Q: A tryptophan sits in a loop at the binding site of this target, 3R-hydroxymyristoyl ACP dehydrase from Bacillales. How does a 94-residue minibinder meet it and the surface around it?

The target: MTDKKRDAITDRLPHRYPFLMVDCITDIQEGQWAKGTKKVTGTEWYFAGEGSERTMPHTMIVEALAQLGALAAMGQGGRLGFLSSIKGAEFCGHASPGDCLFLEYTLIKARRGFVVGRGQAAVEGKVIVSVDEIMVYIFE

The starting binder: HYRIDEMIFISFPSTDGGGRINYLFLDGEEEIKEAKEFFRKRLKEFEALEKSDPDFDPDTHRVRHEGMSFTMEDVKIVLEVLERMDGFDIIFDN

Co-folded model of the target and the binder:
């Protein structure tokens, strides 16, 4: 038996993070845009608080859009990308357990490891989050 | 219903593999400068501990900033992103 735990840690970090917040890529045009979905469940870690009304944090919705944007920019790269800034964000509604988020990201430009695009998230056809510019830094 | 016109919003997965997300929100040059100074100082403290304390564990020793908890690796990530943005004409300004 090899020391699988140590090796797995170094192998898992880059691949695990980009895919944790997006359940399915429904359509993609590499280098241009991507569409995906996220099923909001009541068992996710960010719901481990008090209160009778629970909504997916808006910051987590933006993170999902950023991950979708990294996929749109890189395709199948598996490289680690981190959200770094946002511009023109509007938060017009909420997603609750049982909802399905429909995510769209359109690439605007990329340079020097930064990827910038616009994104939106919708529930039942109504946009609840839109961001004019989402910037993601992608590590090599 | 609310709006954010422009902000540095750094988010990254926890380095402990638990799926948690760390956040850093910075609005304007002064907050950016203060954050860099804070995290550079914390990094030097981590490096000193690494050399001097045989019980130092970089995976569990953490510093706090605005309600969030950062390991040594988290601090390195934040600094790399912030420093790469220095002097960079961020597309958000066009």
């Amino acid at each position: 038996m090899t020391d699988k735990k140590r090796d797995a840690i170094t192998d898992r970090l880059p691949h695990r993070y980009p895919f944790l917040m997006v359940d399915c890529i429904t359509d993609i045009q590499e280098g241009q845009w991507a569409k995906g979905t996220k099923k909001v469940t009541g068992t996710e870690w960010y719901f481990a608080g008090e209160g009778s009304e629970r909504t997916m944090p808006h910051t987590m919705i933006v993170e999902a859009l950023a991950q979708l944007g990294a996929l749109a920019a890189m395709g199948q790269g598996g490289r680690l990308g981190f959200l770094s800034s946002i511009k023109g964000a509007e938060f017009c509604g909420h997603a609750s357990p049982g909802d399905c988020l429909f995510l769209e990201y359109t690439l605007i430009k990329a340079r020097r490891g930064f990827v910038v695009g616009r994104g939106q998230a919708a529930v039942e056809g109504k946009v609840i989050v839109s961001v004019d510019e989402i910037m993601v830094y992608i590590f090599e | 219903h609310y709006r954010i016109d422009e902000m540095i919003f750094i988010s990254f997965p926890s380095t402990d593999g638990g799926g948690r997300i760390n956040y850093l929100f910075l609005d304007g040059e002064e907050e950016i400068k203060e954050a860099k100074e804070f995290f550079r100082k914390r990094l030097k403290e981590f490096e000193a501990l690494e050399k001097s304390d045989p019980d130092f564990d970089p995976d569990t020793h953490r510093v706090r900033h605005e309600g969030m908890s950062f390991t040594m690796e988290d601090v390195k990530i934040v600094l790399e992103v912030l420093e790469r943005m220095d002097g960079f004409d961020i597309i958000f300004d066009n």

A: The binder's first two strands pair with a target strand edge, its third reaches Trp45, and its second helix covers target Phe82, Phe114, Tyr137 and Phe139. Every structure and binding effect here is computed, not measured.

Q: Would I regret ordering a binder with Ile8→Glu/Phe25→Met?

A: Probably; predicted binding gets worse. In the starting design, our reference, Ile8 grazes target Ser84 and Ser85, and Phe25 rests on target Thr59. The variant has no reliable pose. A charge beside the paired strands may be costly, but either edit could be responsible.

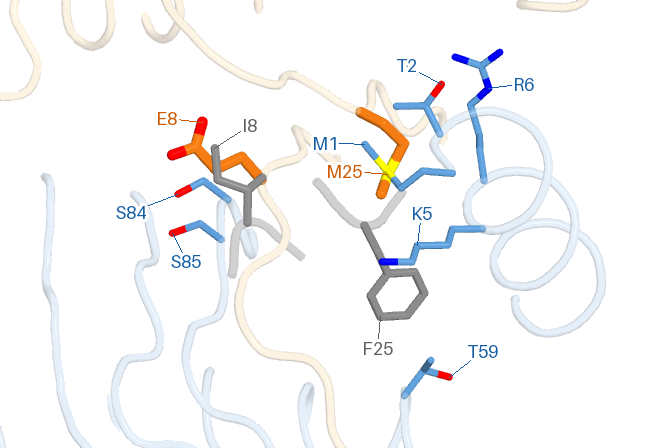
Ile8→Glu/Phe25→Met near target Thr59, Ser84 and Ser85, with old side chains gray, new ones orange and target residues blue. Throughout, dashed lines are the polar contacts of just the one model drawn; the discussion ignores those that don't recur across predictions.

Q: Does Thr15→Leu/Ile77→Trp strengthen, weaken or preserve binding, at your best estimate?

A: It weakens it, by this estimate. Loop residue Thr15 has no steady partner, while Ile77, on the second helix, lies against target Phe82. The variant cannot be placed confidently, perhaps because tryptophan is too bulky there.

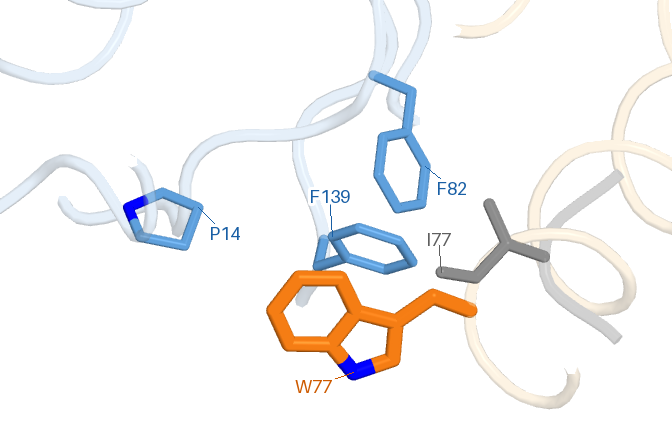
Ile77→Trp beside target Pro14, Phe82 and Phe139.

Q: Is Asp5→Thr/Ile21→Leu an upgrade?

A: More of a sidegrade, as modelled. Binder position 5 keeps its backbone hydrogen bond to target Gly88. Position 21 trades target Trp45 for Phe19 and Glu63, while binder Tyr23 picks up the tryptophan, which may even out the exchange.

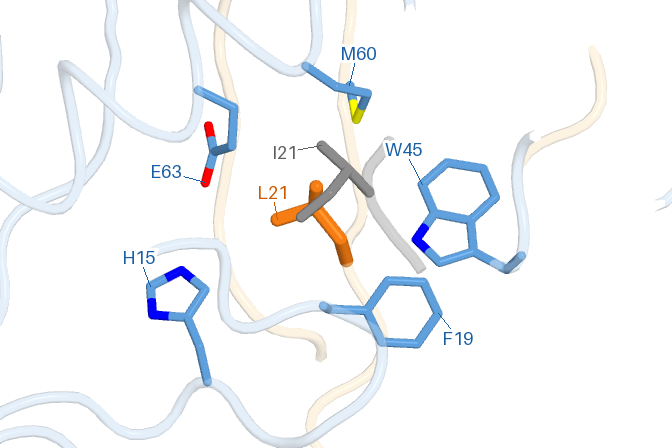
Ile21→Leu among target Phe19, Trp45, Met60 and Glu63.

Q: How does Asp5→Asn/Gly19→Pro alter the interaction?

A: It leaves the predicted interaction about the same. The bond to target Gly88 again survives, plausibly because it needs only backbone atoms. Pro19 leans on target Trp45, which glycine only brushes, and binder Ile21 reaches target Glu63, with no evident benefit.

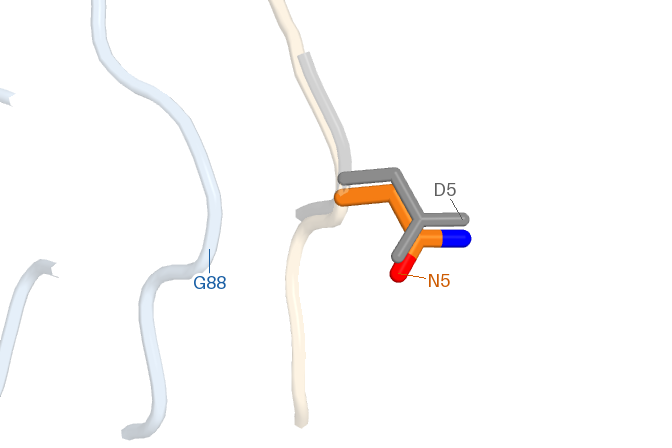
Asp5→Asn next to target Gly88.

Q: Would I regret ordering Glu80→Lys/Asp93→Glu?

A: Not really; expected binding is essentially unchanged. Glu80 lies against target Phe139, whereas lysine only skims target Tyr137, and position 93 loses a faint contact with target Lys87. New contacts from binder Arg3 to target Gly88 and binder Phe92 to target Ala110 may compensate.

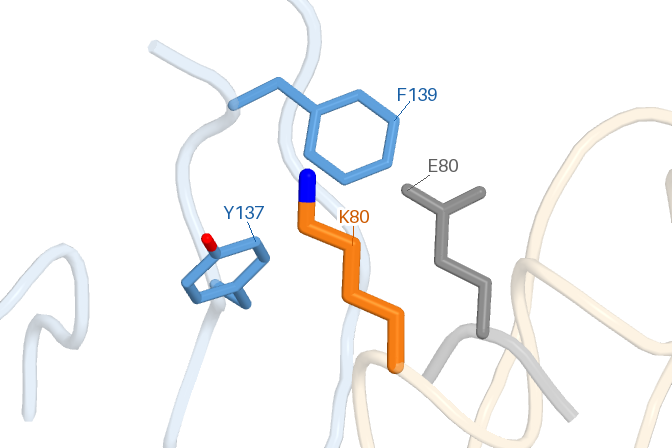
Glu80→Lys beside target Tyr137 and Phe139.

Q: What is your estimate for Ile77→Arg/Phe92→Leu?

A: Binding is preserved, by this estimate, though the pose shifts. Arg77 keeps target Phe82 and adds Phe139, but approaches the like charge of target Arg79. Leu92 reaches target Phe114, where Phe92 has no steady contact. Binder Glu6 gains a salt bridge to target Lys87, while binder Ser11 loses its backbone bond to target Leu83, so gains and losses may cancel.

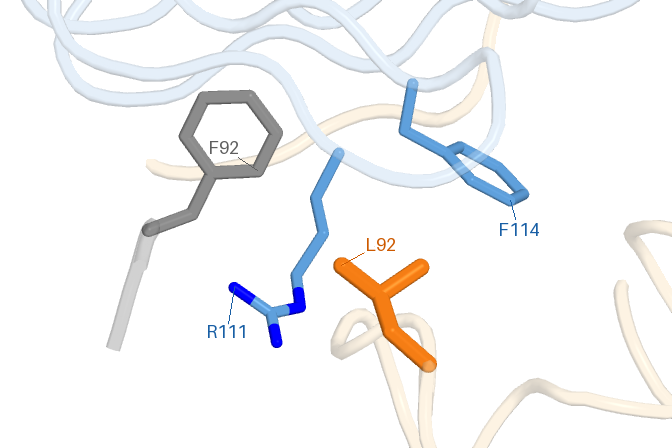
Phe92→Leu near target Arg111 and Phe114, with the old binder laid onto the new pose.

Q: Is Phe25→Ile/Ile90→Val an upgrade?

A: Yes, a predicted upgrade, and this variant becomes the reference. The edited residues' contacts don't explain it: Ile25 touches target Thr59 less than phenylalanine does, and position 90 has no steady partner either way. The effect may be indirect, since binder Met7, Ile21 and Phe92 gain packing against target Ile86, Glu63 and Phe114, respectively.

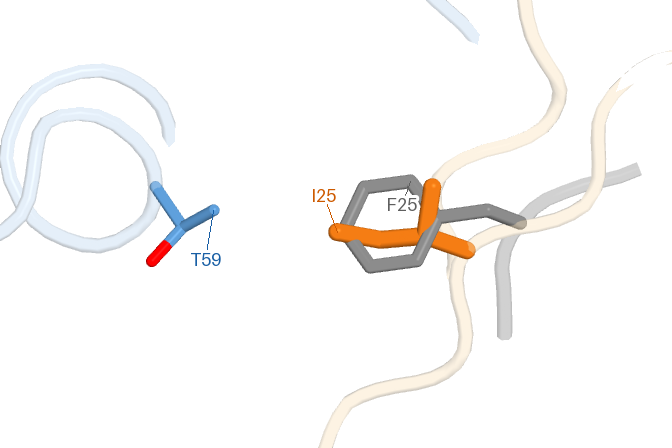
Phe25→Ile beside target Thr59.

Q: What does Phe9→Asn/Ser11→Phe do to the interaction?

A: The modelled interaction is greatly diminished, with no dependable pose. In the reference, Phe9 nestles against target Thr59, Val62 and Leu83, Ser11 hydrogen-bonds to target Glu63, and both pair with the target's backbone. The edits probably strip a hydrophobic anchor and crowd a polar spot, though their shares are unknown.

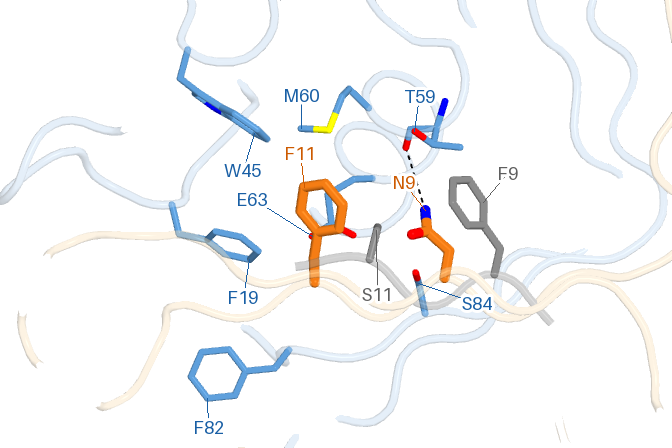
Phe9→Asn/Ser11→Phe among target Thr59, Glu63, Phe82 and Ser84.

Q: Is Glu6→Gly/Ile21→Tyr something I'd regret ordering?

A: Very probably; predicted binding gets far worse. Glu6 lies along target Lys87, and Ile21 fits against target Trp45 and Glu63. The variant finds no convincing placement. Glycine may loosen the second strand, or tyrosine may overfill a space that accepts isoleucine and leucine.

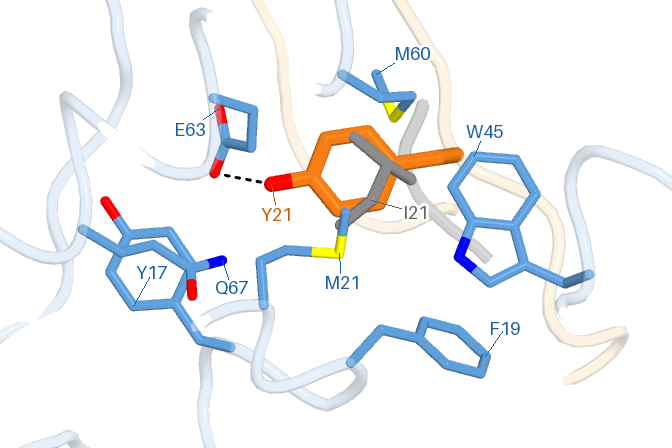
Ile21→Tyr among target Phe19, Trp45, Met60 and Glu63.

Q: Would Glu73→Ser/Glu80→Ala strengthen, weaken or preserve binding?

A: Weaken it, by this estimate. Glu73 forms a salt bridge with target Arg12, and Glu80 rests on target Phe139. The new pose is uncertain, but these short side chains would presumably give up both the charge pair and some packing.

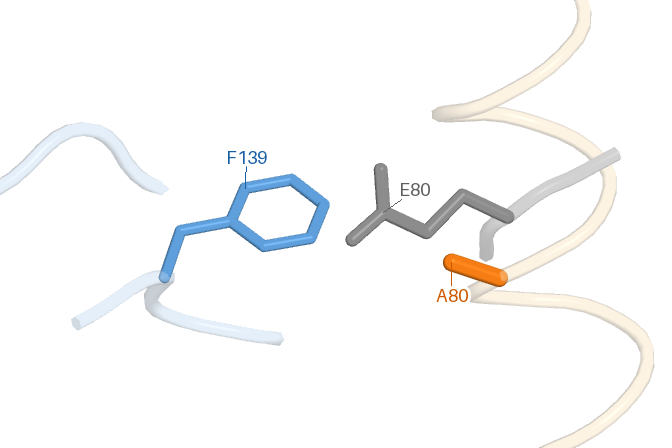
Glu80→Ala beside target Phe139.

Q: Is Ile4→Ala/Phe12→Tyr an upgrade?

A: No, a large predicted downgrade, without a trustworthy pose. Ile4 sits on target Phe91 while its backbone bonds to target Gly88 and Ala89, and Phe12 meets target Phe82. Alanine may leave a gap beside the strand pairing, although tyrosine's added hydroxyl could also contribute.

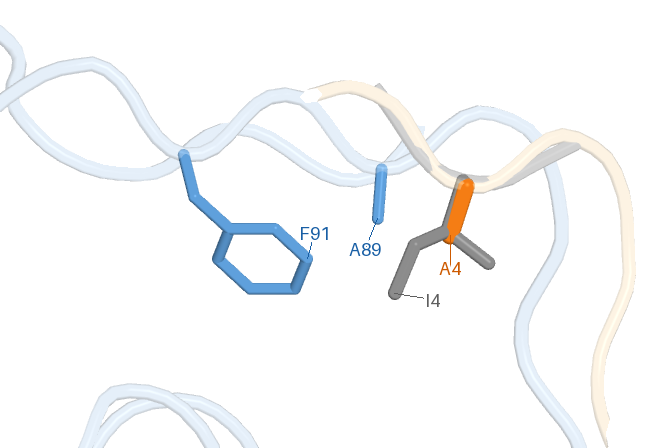
Ile4→Ala near target Ala89 and Phe91.

Q: How does Phe88→Ile/Ile91→Glu change the interaction?

A: The computed interaction is enhanced, and both edits join the reference. On the third helix, Phe88 has no steady contact by this stage, whereas Ile88 tucks against target Arg112, Phe114 and Met135. Ile91 hardly reaches target Arg111 and Arg112, but Glu91 forms salt bridges with both and a backbone hydrogen bond to the former. Binder Arg84 and Asp86 add backbone bonds to target Arg112. Better shape and complementary charge may both help.

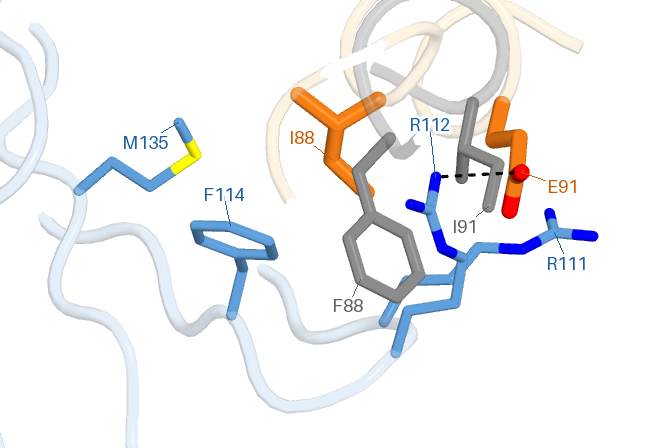
Phe88→Ile/Ile91→Glu with target Arg111, Arg112, Phe114 and Met135.

Q: Would I regret ordering Ser11→Gly/Phe92→Gln?

A: Very likely; expected binding is far worse, and the pose is unresolved. Ser11 bonds to target Glu63 and Leu83, and Phe92 now lies across target Lys109, Ala110, Arg111, Phe114 and Val116. Glycine removes the hydroxyl and may slacken the strand, while glutamine may be too polar for that patch.

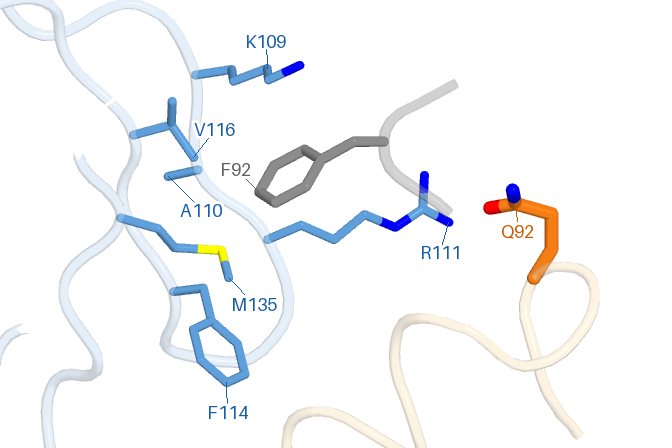
Phe92→Gln near target Lys109, Arg111, Phe114 and Val116, with the variant laid onto the earlier design's pose.

Q: What is your best estimate for Phe12→Met/Phe92→Ile?

A: Predicted binding is preserved. Met12 keeps the contact with target Phe82. Ile92 retains only a light touch on target Arg111, and the backbone bonds to target Arg112 disappear. The broad contact of binder Phe92 thus seems dispensable, unless methionine offsets its loss.

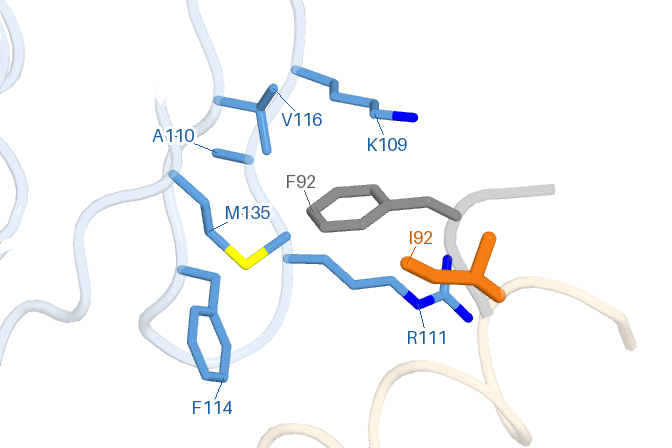
Phe92→Ile near target Lys109, Arg111, Phe114 and Val116.

Q: Is Glu80→Trp/Arg84→Lys an upgrade?

A: No, a downgrade in the prediction. Trp80 adds target Phe82 and Tyr137 to the existing Phe139 contact. Lys84 still lies on target Phe114 and Tyr137, but lacks arginine's hydrogen bond to that tyrosine and sits near the like charge of target Arg112. Binder Phe9, Ile10 and Phe12 each lose packing, so changes on the helix may disturb the second strand.

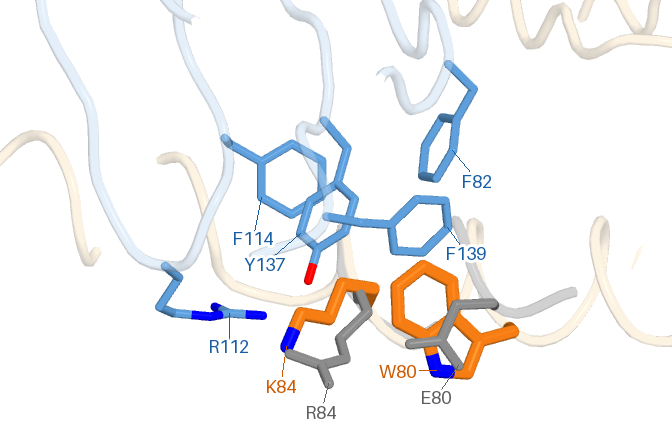
Glu80→Trp/Arg84→Lys among target Phe82, Arg112, Phe114, Tyr137 and Phe139.

Q: How does Ile4→Thr/Gly87→Phe affect the interaction?

A: It is sharply diminished, as modelled, and no credible pose emerges. Threonine offers less hydrophobic surface than Ile4 to target Phe91. Gly87 only grazes target Arg112, but its loop may need glycine's flexibility, so either edit could explain the drop.

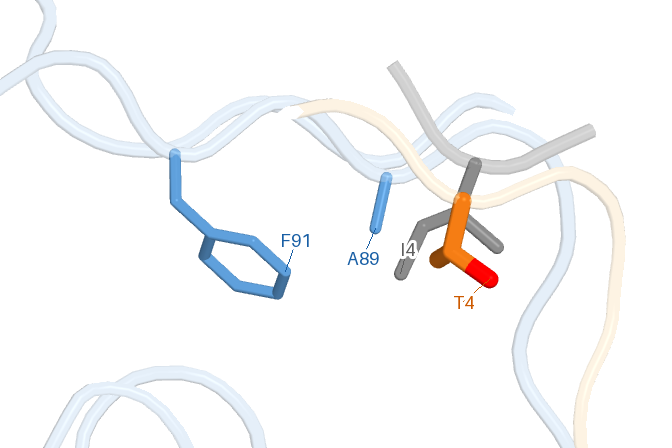
Ile4→Thr near target Ala89 and Phe91.

Q: Is Ile8→Arg/Ile25→Leu an order I'd regret?

A: Probably; computed binding gets worse. Arg8 settles against target Ser85, which isoleucine only skims, while Leu25 loses the faint contact with target Thr59. Binder Phe9 also comes away from target Thr59 and Val62, which may outweigh the new contact.

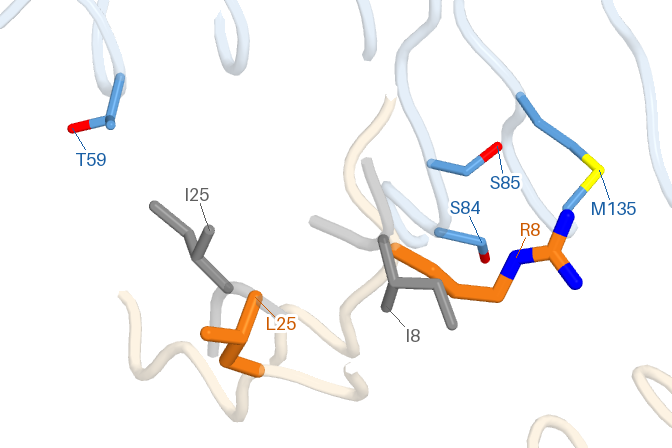
Ile8→Arg/Ile25→Leu near target Thr59, Ser84, Ser85 and Met135.

Q: Does Ile77→Met/Asp86→Gln strengthen, weaken or preserve binding?

A: It strengthens it greatly, by this estimate, and both edits are kept. Met77 retains target Phe82 and Phe139 and extends to Leu80, perhaps because a flexible, uncharged chain fits among them. Gln86 gives up a backbone bond to target Arg112. Elsewhere, binder Pro13, Gly19 and Val81 gain contacts with target Tyr17, Trp45 and Phe82, respectively, while binder Arg84 loses its hydrogen bond to target Tyr137. Neither edit can take sole credit.

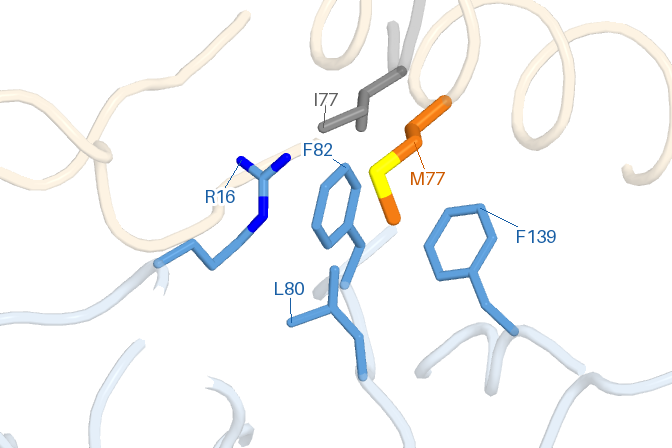
Ile77→Met among target Arg16, Leu80, Phe82 and Phe139.

Q: Which design comes out best overall?

A: The one carrying Phe25→Ile/Ile77→Met/Asp86→Gln/Phe88→Ile/Ile90→Val/Ile91→Glu. It has a confidently modelled interface and is predicted to bind far better than the start.

Its sequence: HYRIDEMIFISFPSTDGGGRINYLILDGEEEIKEAKEFFRKRLKEFEALEKSDPDFDPDTHRVRHEGMSFTMEDVKMVLEVLERMQGIDVEFDN

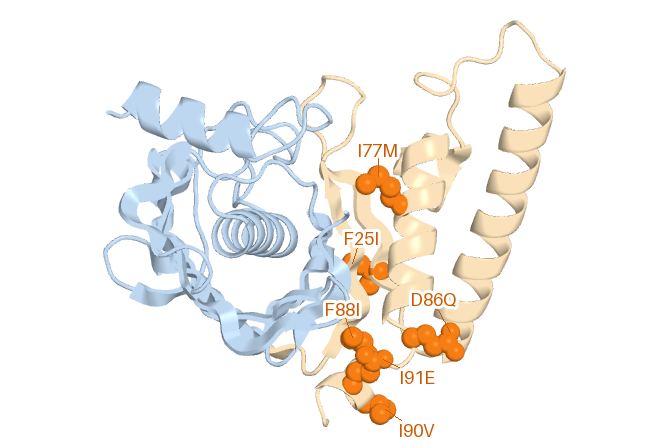
The whole final complex, with the target pale blue, the binder pale orange and side chains that differ from the start as orange spheres.

Q: So what does this target want from a binder?

A: Because the edits come in pairs, the preferences at single positions are inferences. The predictions favor backbone pairing along target Leu83 to Phe91, supported by sizeable hydrophobic side chains at binder positions 4 and 9 and a serine at 11 facing target Glu63. Isoleucine or leucine suits binder position 21, near target Trp45, and isoleucine fares best at 25.

On the binder's helices, they favor methionine at 77 against target Leu80, Phe82 and Phe139, and isoleucine at 88 against target Phe114 and Met135. Arginine at binder position 84 covers target Tyr137, and glutamates at binder positions 73 and 91 meet the target's arginines. Binder position 5 tolerates other small polar residues, 12 accepts methionine, and 92 accepts aliphatic side chains.

The predictions argue against shrinking the binder's anchors at 4 and 9, putting glycine or a charged residue 8 in the second strand, and adding large aromatics at 11, 21, 77 or 87. Extra contacts alone do not ensure better predicted binding, especially when the paired strands lose packing in exchange.